Substitutions in a minibinder against lipoate--protein ligase

The target was lipoate--protein ligase from a Thorarchaeota archaeon.

Target sequence: MRSSRQPEALQRISTLQTNGTSQGDTMKKADYKVSGGKMIRVKLDVRKRRIETIRILGDFFLHPEETINEIERALLKAPIDRDSLVVRIEAAIRKNNAVLIGAQPDDIAIAILMADGSV

Starting minibinder: SEEEAEEFKRKIEKLLEILEELIKNIEGVEEEYLRHYKRKLELYKEELEKMRKEKASSEIVELFVLIAISFISFRFGVPKEALIEEINQ

In silico complex, binder last:
């Protein structure tokens, strides 16, 4: 069959959901390639040596998907300190009973430090 | 069982149809988050195709199907129940 018939479940899609706007273009950023080929991208704004805003993207898999918002939220106002970042990321993952495949919490922390220029 | 294996094969095929349609619907987008979501859809598609080719265990397939459904539901606003119903046809 060569028809372009849409799956029935998709017939009600009218608006894609995104995490934000293009205003993040002025944020500090880094791409960190994790061992095994996965990429973590961080966009970061730091104020008074604490995270003011953060966006985390990448080729890793995270389930449930909404957990990424909880991780970003948990990192707000965090000091730029590797151990503090790892603790917050791990806690958010644990709280959401999340599965992270292709990256570790420490890899995300490293990517944040890279974006800040601390490593 | 062969019946369970055939059921998971159908689930993979249905989910691939959904992924392919979503990718088609956002083909050519330039917005950073939409391009990221397209890339993620492509990654899920690649993993499912690999599982189909390699005849992955039912446990691995079920886990990845749930992961993909969660992503689609959250990012594209499709109710999880509708996706589950679609792939179980």
């Amino acid at each position: 069959m060569r028809s372009s018939r849409q799956p029935e479940a998709l017939q009600r899609i009218s608006t894609l959901q995104t995490n934000g706007t293009s205003q993040g273009d002025t944020m500090k950023k880094a791409d960190y390639k994790v061992s095994g080929g996965k990429m973590i991208r961080v966009k970061l704004d730091v104020r008074k040596r604490r995270i003011e805003t953060i966006r985390i993207l990448g080729d890793f898999f995270l389930h449930p998907e909404e957990t990424i918002n909880e991780i970003e939220r948990a990192l707000l106002k965090a000091p730029i300190d590797r151990d503090s970042l790892v603790v917050r990321i791990e806690a958010a993952i644990r709280k959401n009973n999340a599965v992270l495949i292709g990256a570790q919490p420490d890899d995300i922390a490293i990517a944040i430090l890279m974006a800040d220029g601390s490593v | 069982s062969e019946e369970e294996a055939e059921e998971f094969k159908r689930k993979i095929e249905k989910l691939l149809e959904i992924l392919e349609e979503l990718i088609k619907n956002i083909e050519g987008v330039e917005e950073e988050y939409l391009r990221h979501y397209k890339r993620k859809l492509e990654l899920y598609k690649e993993e499912l195709e690999k599982m189909r080719k390699e005849k992955a265990s039912s446990e691995i397939v079920e886990l990845f199907v749930l992961i993909a459904i969660s992503f689609i539901s959250f990012r594209f606003g499709v109710p999880k129940e509708a996706l589950i119903e679609e792939i179980n046809q």

All structures and binding effects described here were computed, and none was measured.

1. The first mutant changed F to M at position 76, in the binder's third helix, where the ring had rested on target L16. It was predicted to bind worse than the starting design, which remained the incumbent. M76 met target I13 instead, and neighbouring binder R75 lost its hydrogen bonds to target Q17 and N19. The rigid ring may have held this stretch of the target in place better than a flexible chain could.

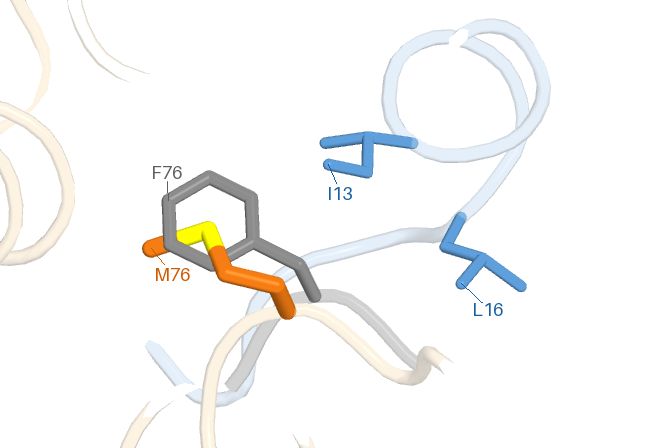
F to M at position 76 near target I13 and L16, with the old side chain gray, the new one orange and target residues blue. Dashes in these pictures mark polar contacts in a single prediction; the text follows the consensus of the predictions, so the two can differ.

2. This mutant combined N to L at position 25 with F to L at position 76. Binder N25, in the first helix, had grazed target Q6, while F76 lay against target L16. The pair came out behind in the prediction. The binder shifted, bringing its L25 against target L10, while L76 only brushed target A9 and R12. Losing the ring again looked costly, although the two substitutions could not be separated.

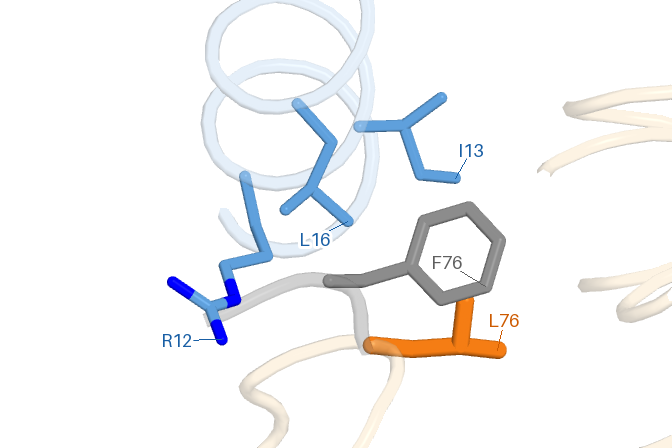
F to L at position 76, with target R12, I13 and L16.

3. Next came I to L at position 26 and F to P at position 74. Binder I26, in a loop, had made glancing contact with target L16, and F74, in the third helix, had leaned on target E65 and E66. Predicted binding was far worse, and the binder could not be placed reliably. Proline was the likelier cause, since it lacks the backbone hydrogen that a helix uses for hydrogen bonding.

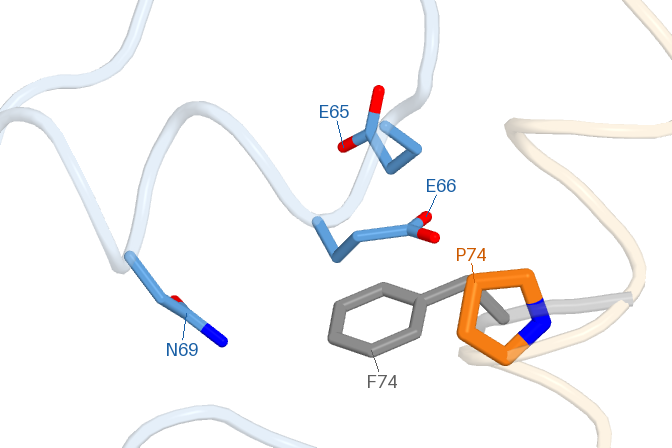
F to P at position 74, laid onto the incumbent's pose beside target E65, E66 and N69.

4. The substitution Y to F at position 44 removed a hydroxyl from a second-helix ring that sat against target F61. This mutant was predicted to bind better and became the incumbent. F44 kept that contact, and binder R39 gained a salt bridge to target D59. A fully nonpolar ring probably suited the aromatic partner, because burying a hydroxyl without a hydrogen bond is costly.

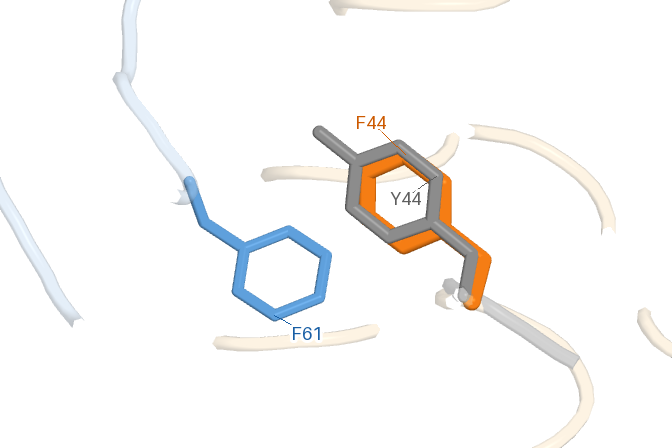
Y to F at position 44 beside target F61, with the old binder laid onto the new pose.

5. E to K at position 17 was paired with H to F at position 36. Binder E17, in the first helix, had no lasting partner, while H36, in the second, lay over target L57 and G58. The mutant came out far behind in the prediction. Binder K17 hydrogen-bonded to the backbone of target R5 and F36 additionally reached target R41, but binder E47 left target F61. The added contacts did not explain so large a setback.

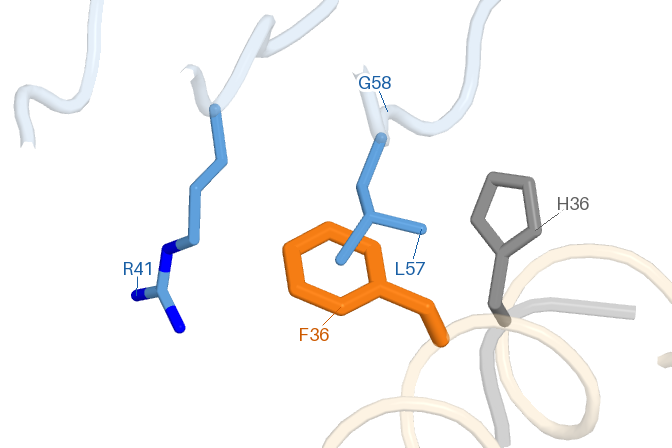
H to F at position 36, with target R41, L57 and G58.

6. In the third helix, S to A at position 70 replaced a serine that hydrogen-bonded to the backbone of target E65. Predicted binding was about the same, so the incumbent stayed. A70 merely skimmed target H63. The hydrogen bond apparently contributed little, perhaps because water could satisfy the same backbone group.

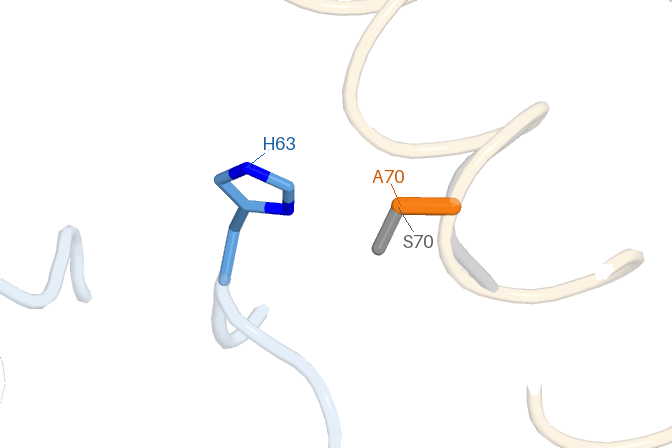
S to A at position 70 near target H63, with the old binder laid onto the new pose.

7. H to I at position 36 altered only the residue lying over target L57 and G58. The mutant was predicted to bind much worse. I36 kept both partners and added target M39 and R41, but binder E32 lost a salt bridge to that arginine and binder E47 again left target F61. A branched hydrophobic side chain probably fitted this partly charged surface less well than the flat, polar histidine.

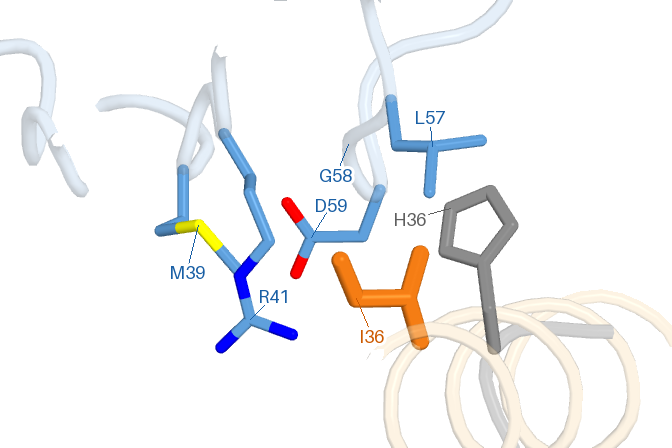
H to I at position 36 among target M39, R41, L57, G58 and D59.

8. F to L at position 64 replaced a third-helix ring in contact with target F61. In the prediction, this mutant fell behind the incumbent. L64 scarcely reached the target ring, although binder V78 gained contact with target L10. In this pose, the smaller leucine seemed to leave target F61 less well covered.

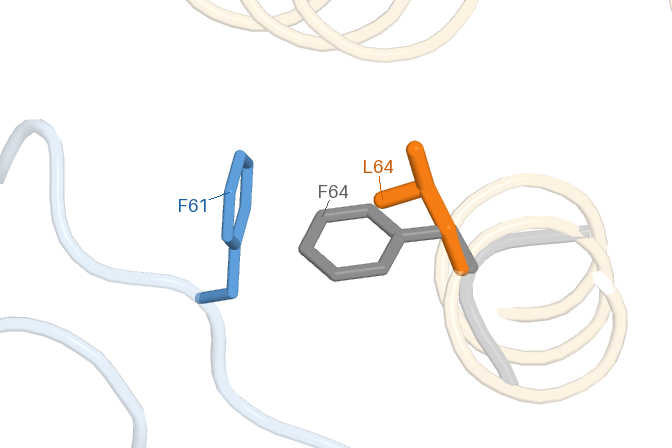
F to L at position 64 beside target F61, with the old binder laid onto the new pose.

9. This mutant joined I to V at position 26, in a loop, with A to M at position 68, in the third helix. Neither old residue touched the target consistently. The pair came out ahead in the prediction and was carried forward alongside F44. The new residues also stayed off the target, but the pose shifted: binder E30 and E32 formed salt bridges to target R55, while E32 gave up its bridge to target R41. Altered packing within the binder may have caused the move, though neither substitution could be credited alone.

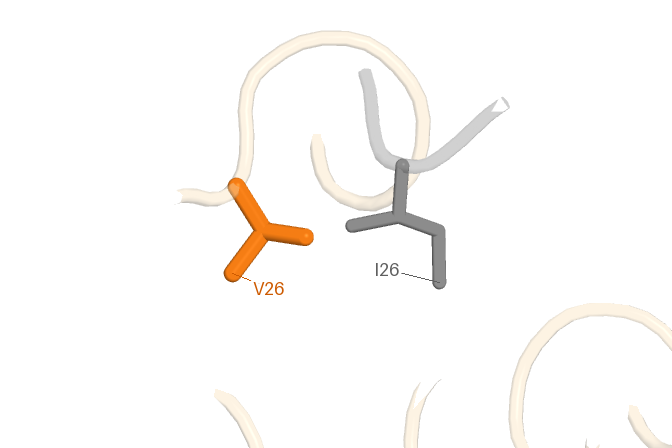
I to V at position 26, with the old binder laid onto the new pose and no target residue close enough to draw.

10. E to Q at position 32 neutralized a second-helix residue that touched target L57 and formed salt bridges with target K43 and R55. The prediction put it about level with the incumbent, which was kept. Q32 still touched L57 and hydrogen-bonded to K43, while binder E30 and Y33 lost hold of target R55. A neutral polar group appeared sufficient here, suggesting that the R55 bridges were dispensable.

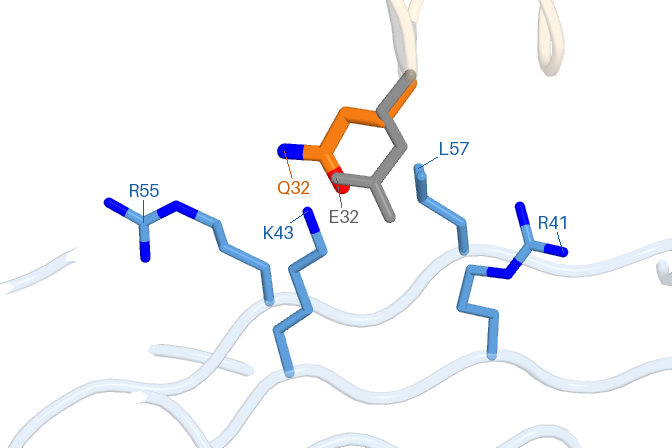
E to Q at position 32, with target R41, K43, R55 and L57.

11. E to F at position 30 came with R to M at position 39. Binder E30, in a loop, had formed a salt bridge with target R55, and R39, in the second helix, one with target D59. The mutant was predicted to bind far worse, and no dependable arrangement of the complex emerged. Replacing two complementary charges with hydrophobic groups may have removed too much of what oriented the binder.

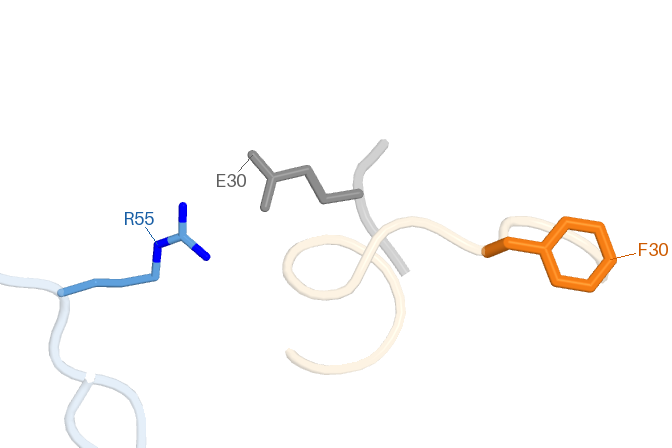
E to F at position 30, laid onto the incumbent's pose beside target R55.

12. E to D at position 2, in the first helix, accompanied Y to K at position 37, in the second. Neither old residue had a consistent target partner in the incumbent. The prediction placed this mutant far behind. The replacements found no partners either, but the pose moved, separating binder E30 and E32 from target R55, and E32 from target L57. Direct contacts offered no explanation; binder Y37 may have supported the fold behind the interface.

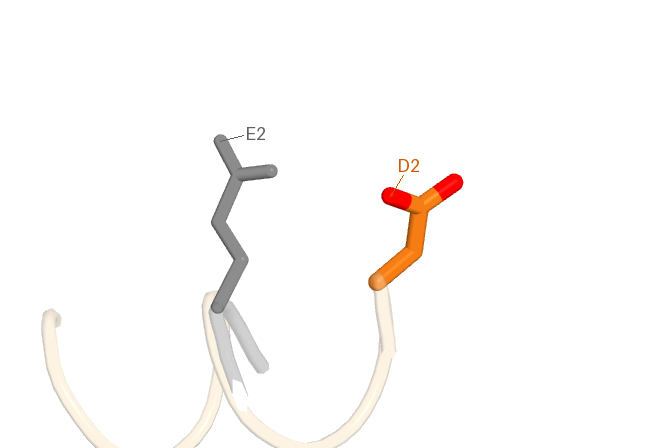
E to D at position 2, with the old binder laid onto the new pose and no target residue within drawing range.

13. R to M at position 39 was then made alone, replacing the arginine that lay against target D59 and paired with its charge. The mutant was predicted to bind worse. M39 still touched the aspartate without a salt bridge, and binder K40 lost its hydrogen bond to the backbone of target G58 and its contact with target F61. Target D59 seemed to need a polar partner, which may also have helped position the neighbouring lysine.

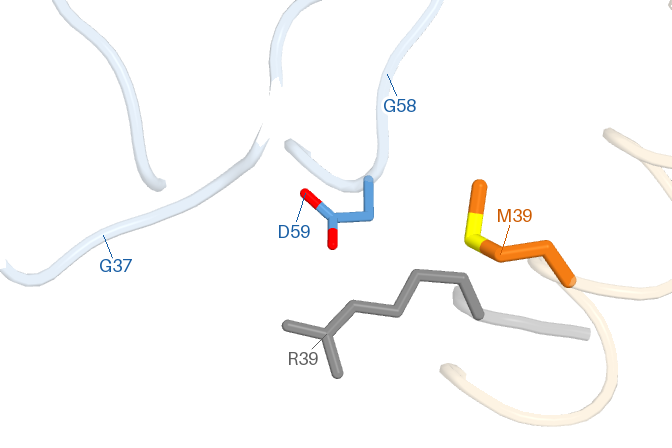
R to M at position 39, with target G37, G58 and D59.

14. Y to T at position 33 was combined with R to F at position 75. Binder Y33, in the second helix, had hydrogen-bonded to target R55 and covered target L57; R75, in the third, had a salt bridge to target E65. The mutant came out far behind in the prediction. In a shifted pose, T33 met target I13, and F75 lay against target A9, I13 and E65. Losing either the tyrosine's reach or the arginine's charge could have been responsible.

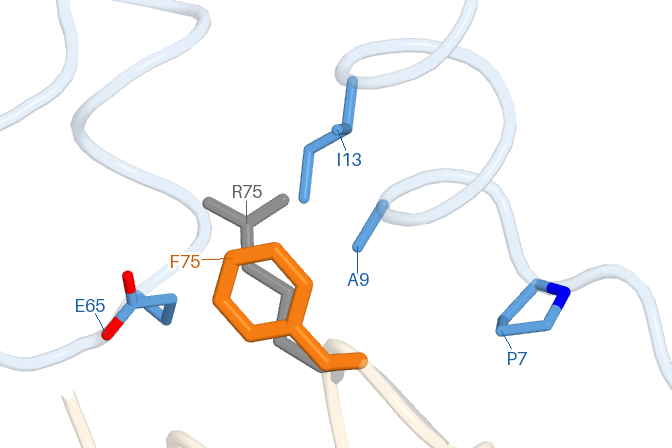
R to F at position 75 near target P7, A9, I13 and E65, with the old binder laid onto the new pose.

15. F to L at position 64 was repeated, now with binder V26 and M68 present and F64 still against target F61. Predicted binding was essentially unchanged, and the incumbent stayed. L64 made no persistent target contact. Since the same substitution had come out behind in mutant 8, the newer pose apparently depended less on this ring.

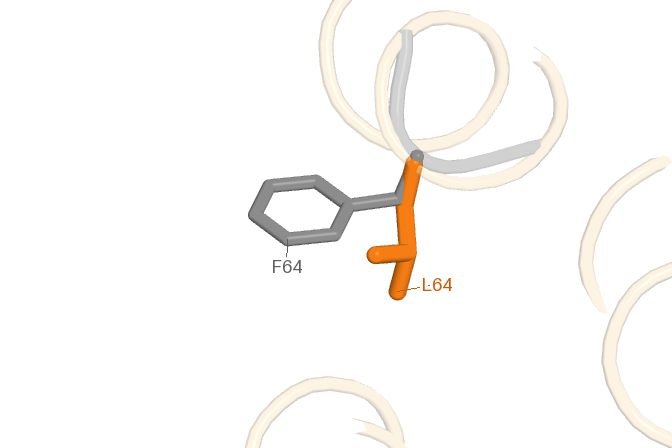
F to L at position 64, with the old binder laid onto the new pose and no target residue near enough to show.

16. R to N at position 39 and S to W at position 70 replaced, respectively, the salt-bridge partner of target D59 and the serine bonded to the backbone of target E65. The mutant roughly tied in the prediction and was not carried forward. Binder N39 hydrogen-bonded to target D59, and W70 settled against target H63 and P64. Asparagine may have supplied the polar contact that methionine lacked, or tryptophan may have offset a loss.

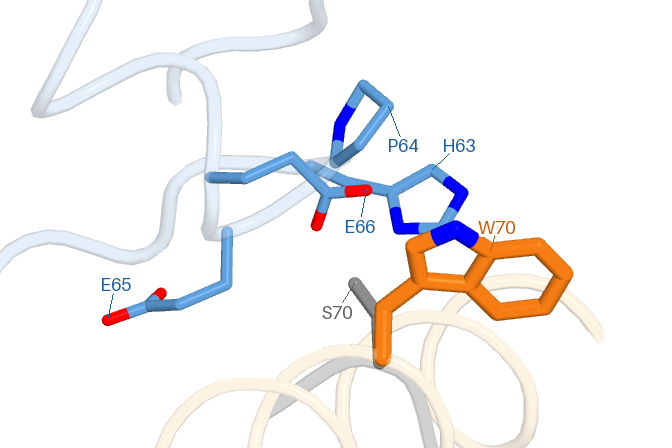
S to W at position 70, with target H63, P64, E65 and E66.

17. H to F at position 36 was paired with K to F at position 40, both in the second helix. Binder H36 had touched target L57, while K40 hydrogen-bonded to the backbone of target G58 and F60 and lay along target F61. This mutant was predicted to bind much worse. The pose shifted, with F36 still on target L57 and F40 against target G58, D59 and F61. Phenylalanine could not replace the lysine's hydrogen bonds, but losing H36 may have mattered as much.

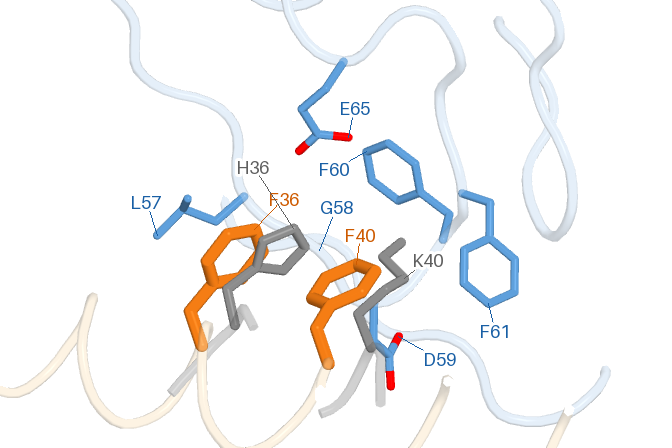
K to F at position 40 and H to F at position 36, with target L57, G58, D59, F60, F61 and E65.

The best design was mutant 9, carrying I to V at position 26, Y to F at position 44 and A to M at position 68. It was predicted to bind far better than the start, with a confidently modelled interface.

Final minibinder: SEEEAEEFKRKIEKLLEILEELIKNVEGVEEEYLRHYKRKLELFKEELEKMRKEKASSEIVELFVLIMISFISFRFGVPKEALIEEINQ

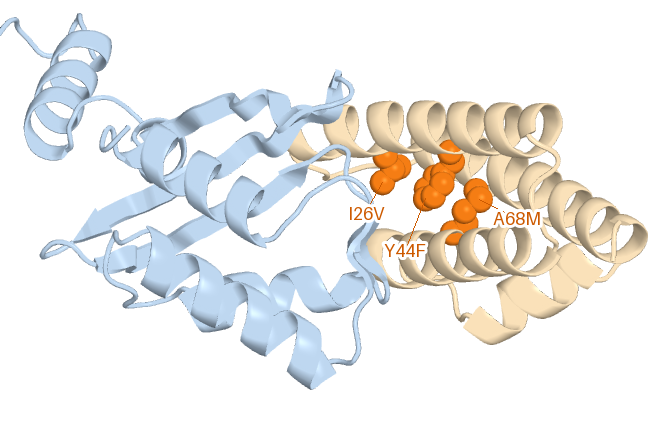
The final complex, with the target pale blue, the binder pale orange and side chains that differ from the start as orange spheres.

The predictions favored a largely nonpolar surround for target F61, supplied by binder L43, F44, F64 and I67, with K40 and E47 alongside. Phenylalanine was preferred to tyrosine at position 44, while the ring at 64 mattered only in the earlier pose. They also favored V26 and M68 together, away from direct contact.

Around that centre, the favored design met polar groups with polar side chains: binder R39 at target D59, K40 at the target backbone, Y33 at target R55, and R75 at target E65, which binder F71 and F74 also covered. Positions 33, 40, 74 and 75 were changed only in double mutants, so their individual importance remained uncertain. Glutamine was tolerated at 32 and alanine at 70.

The predictions favored keeping binder H36, since every mutant replacing it fell far behind, and F76, at least in the starting pose. They went against methionine at 39 and against mutants containing proline at 74 or lysine at 37. Above all, they favored avoiding hydrophobic replacements along the polar part of the second helix, even where these added contacts.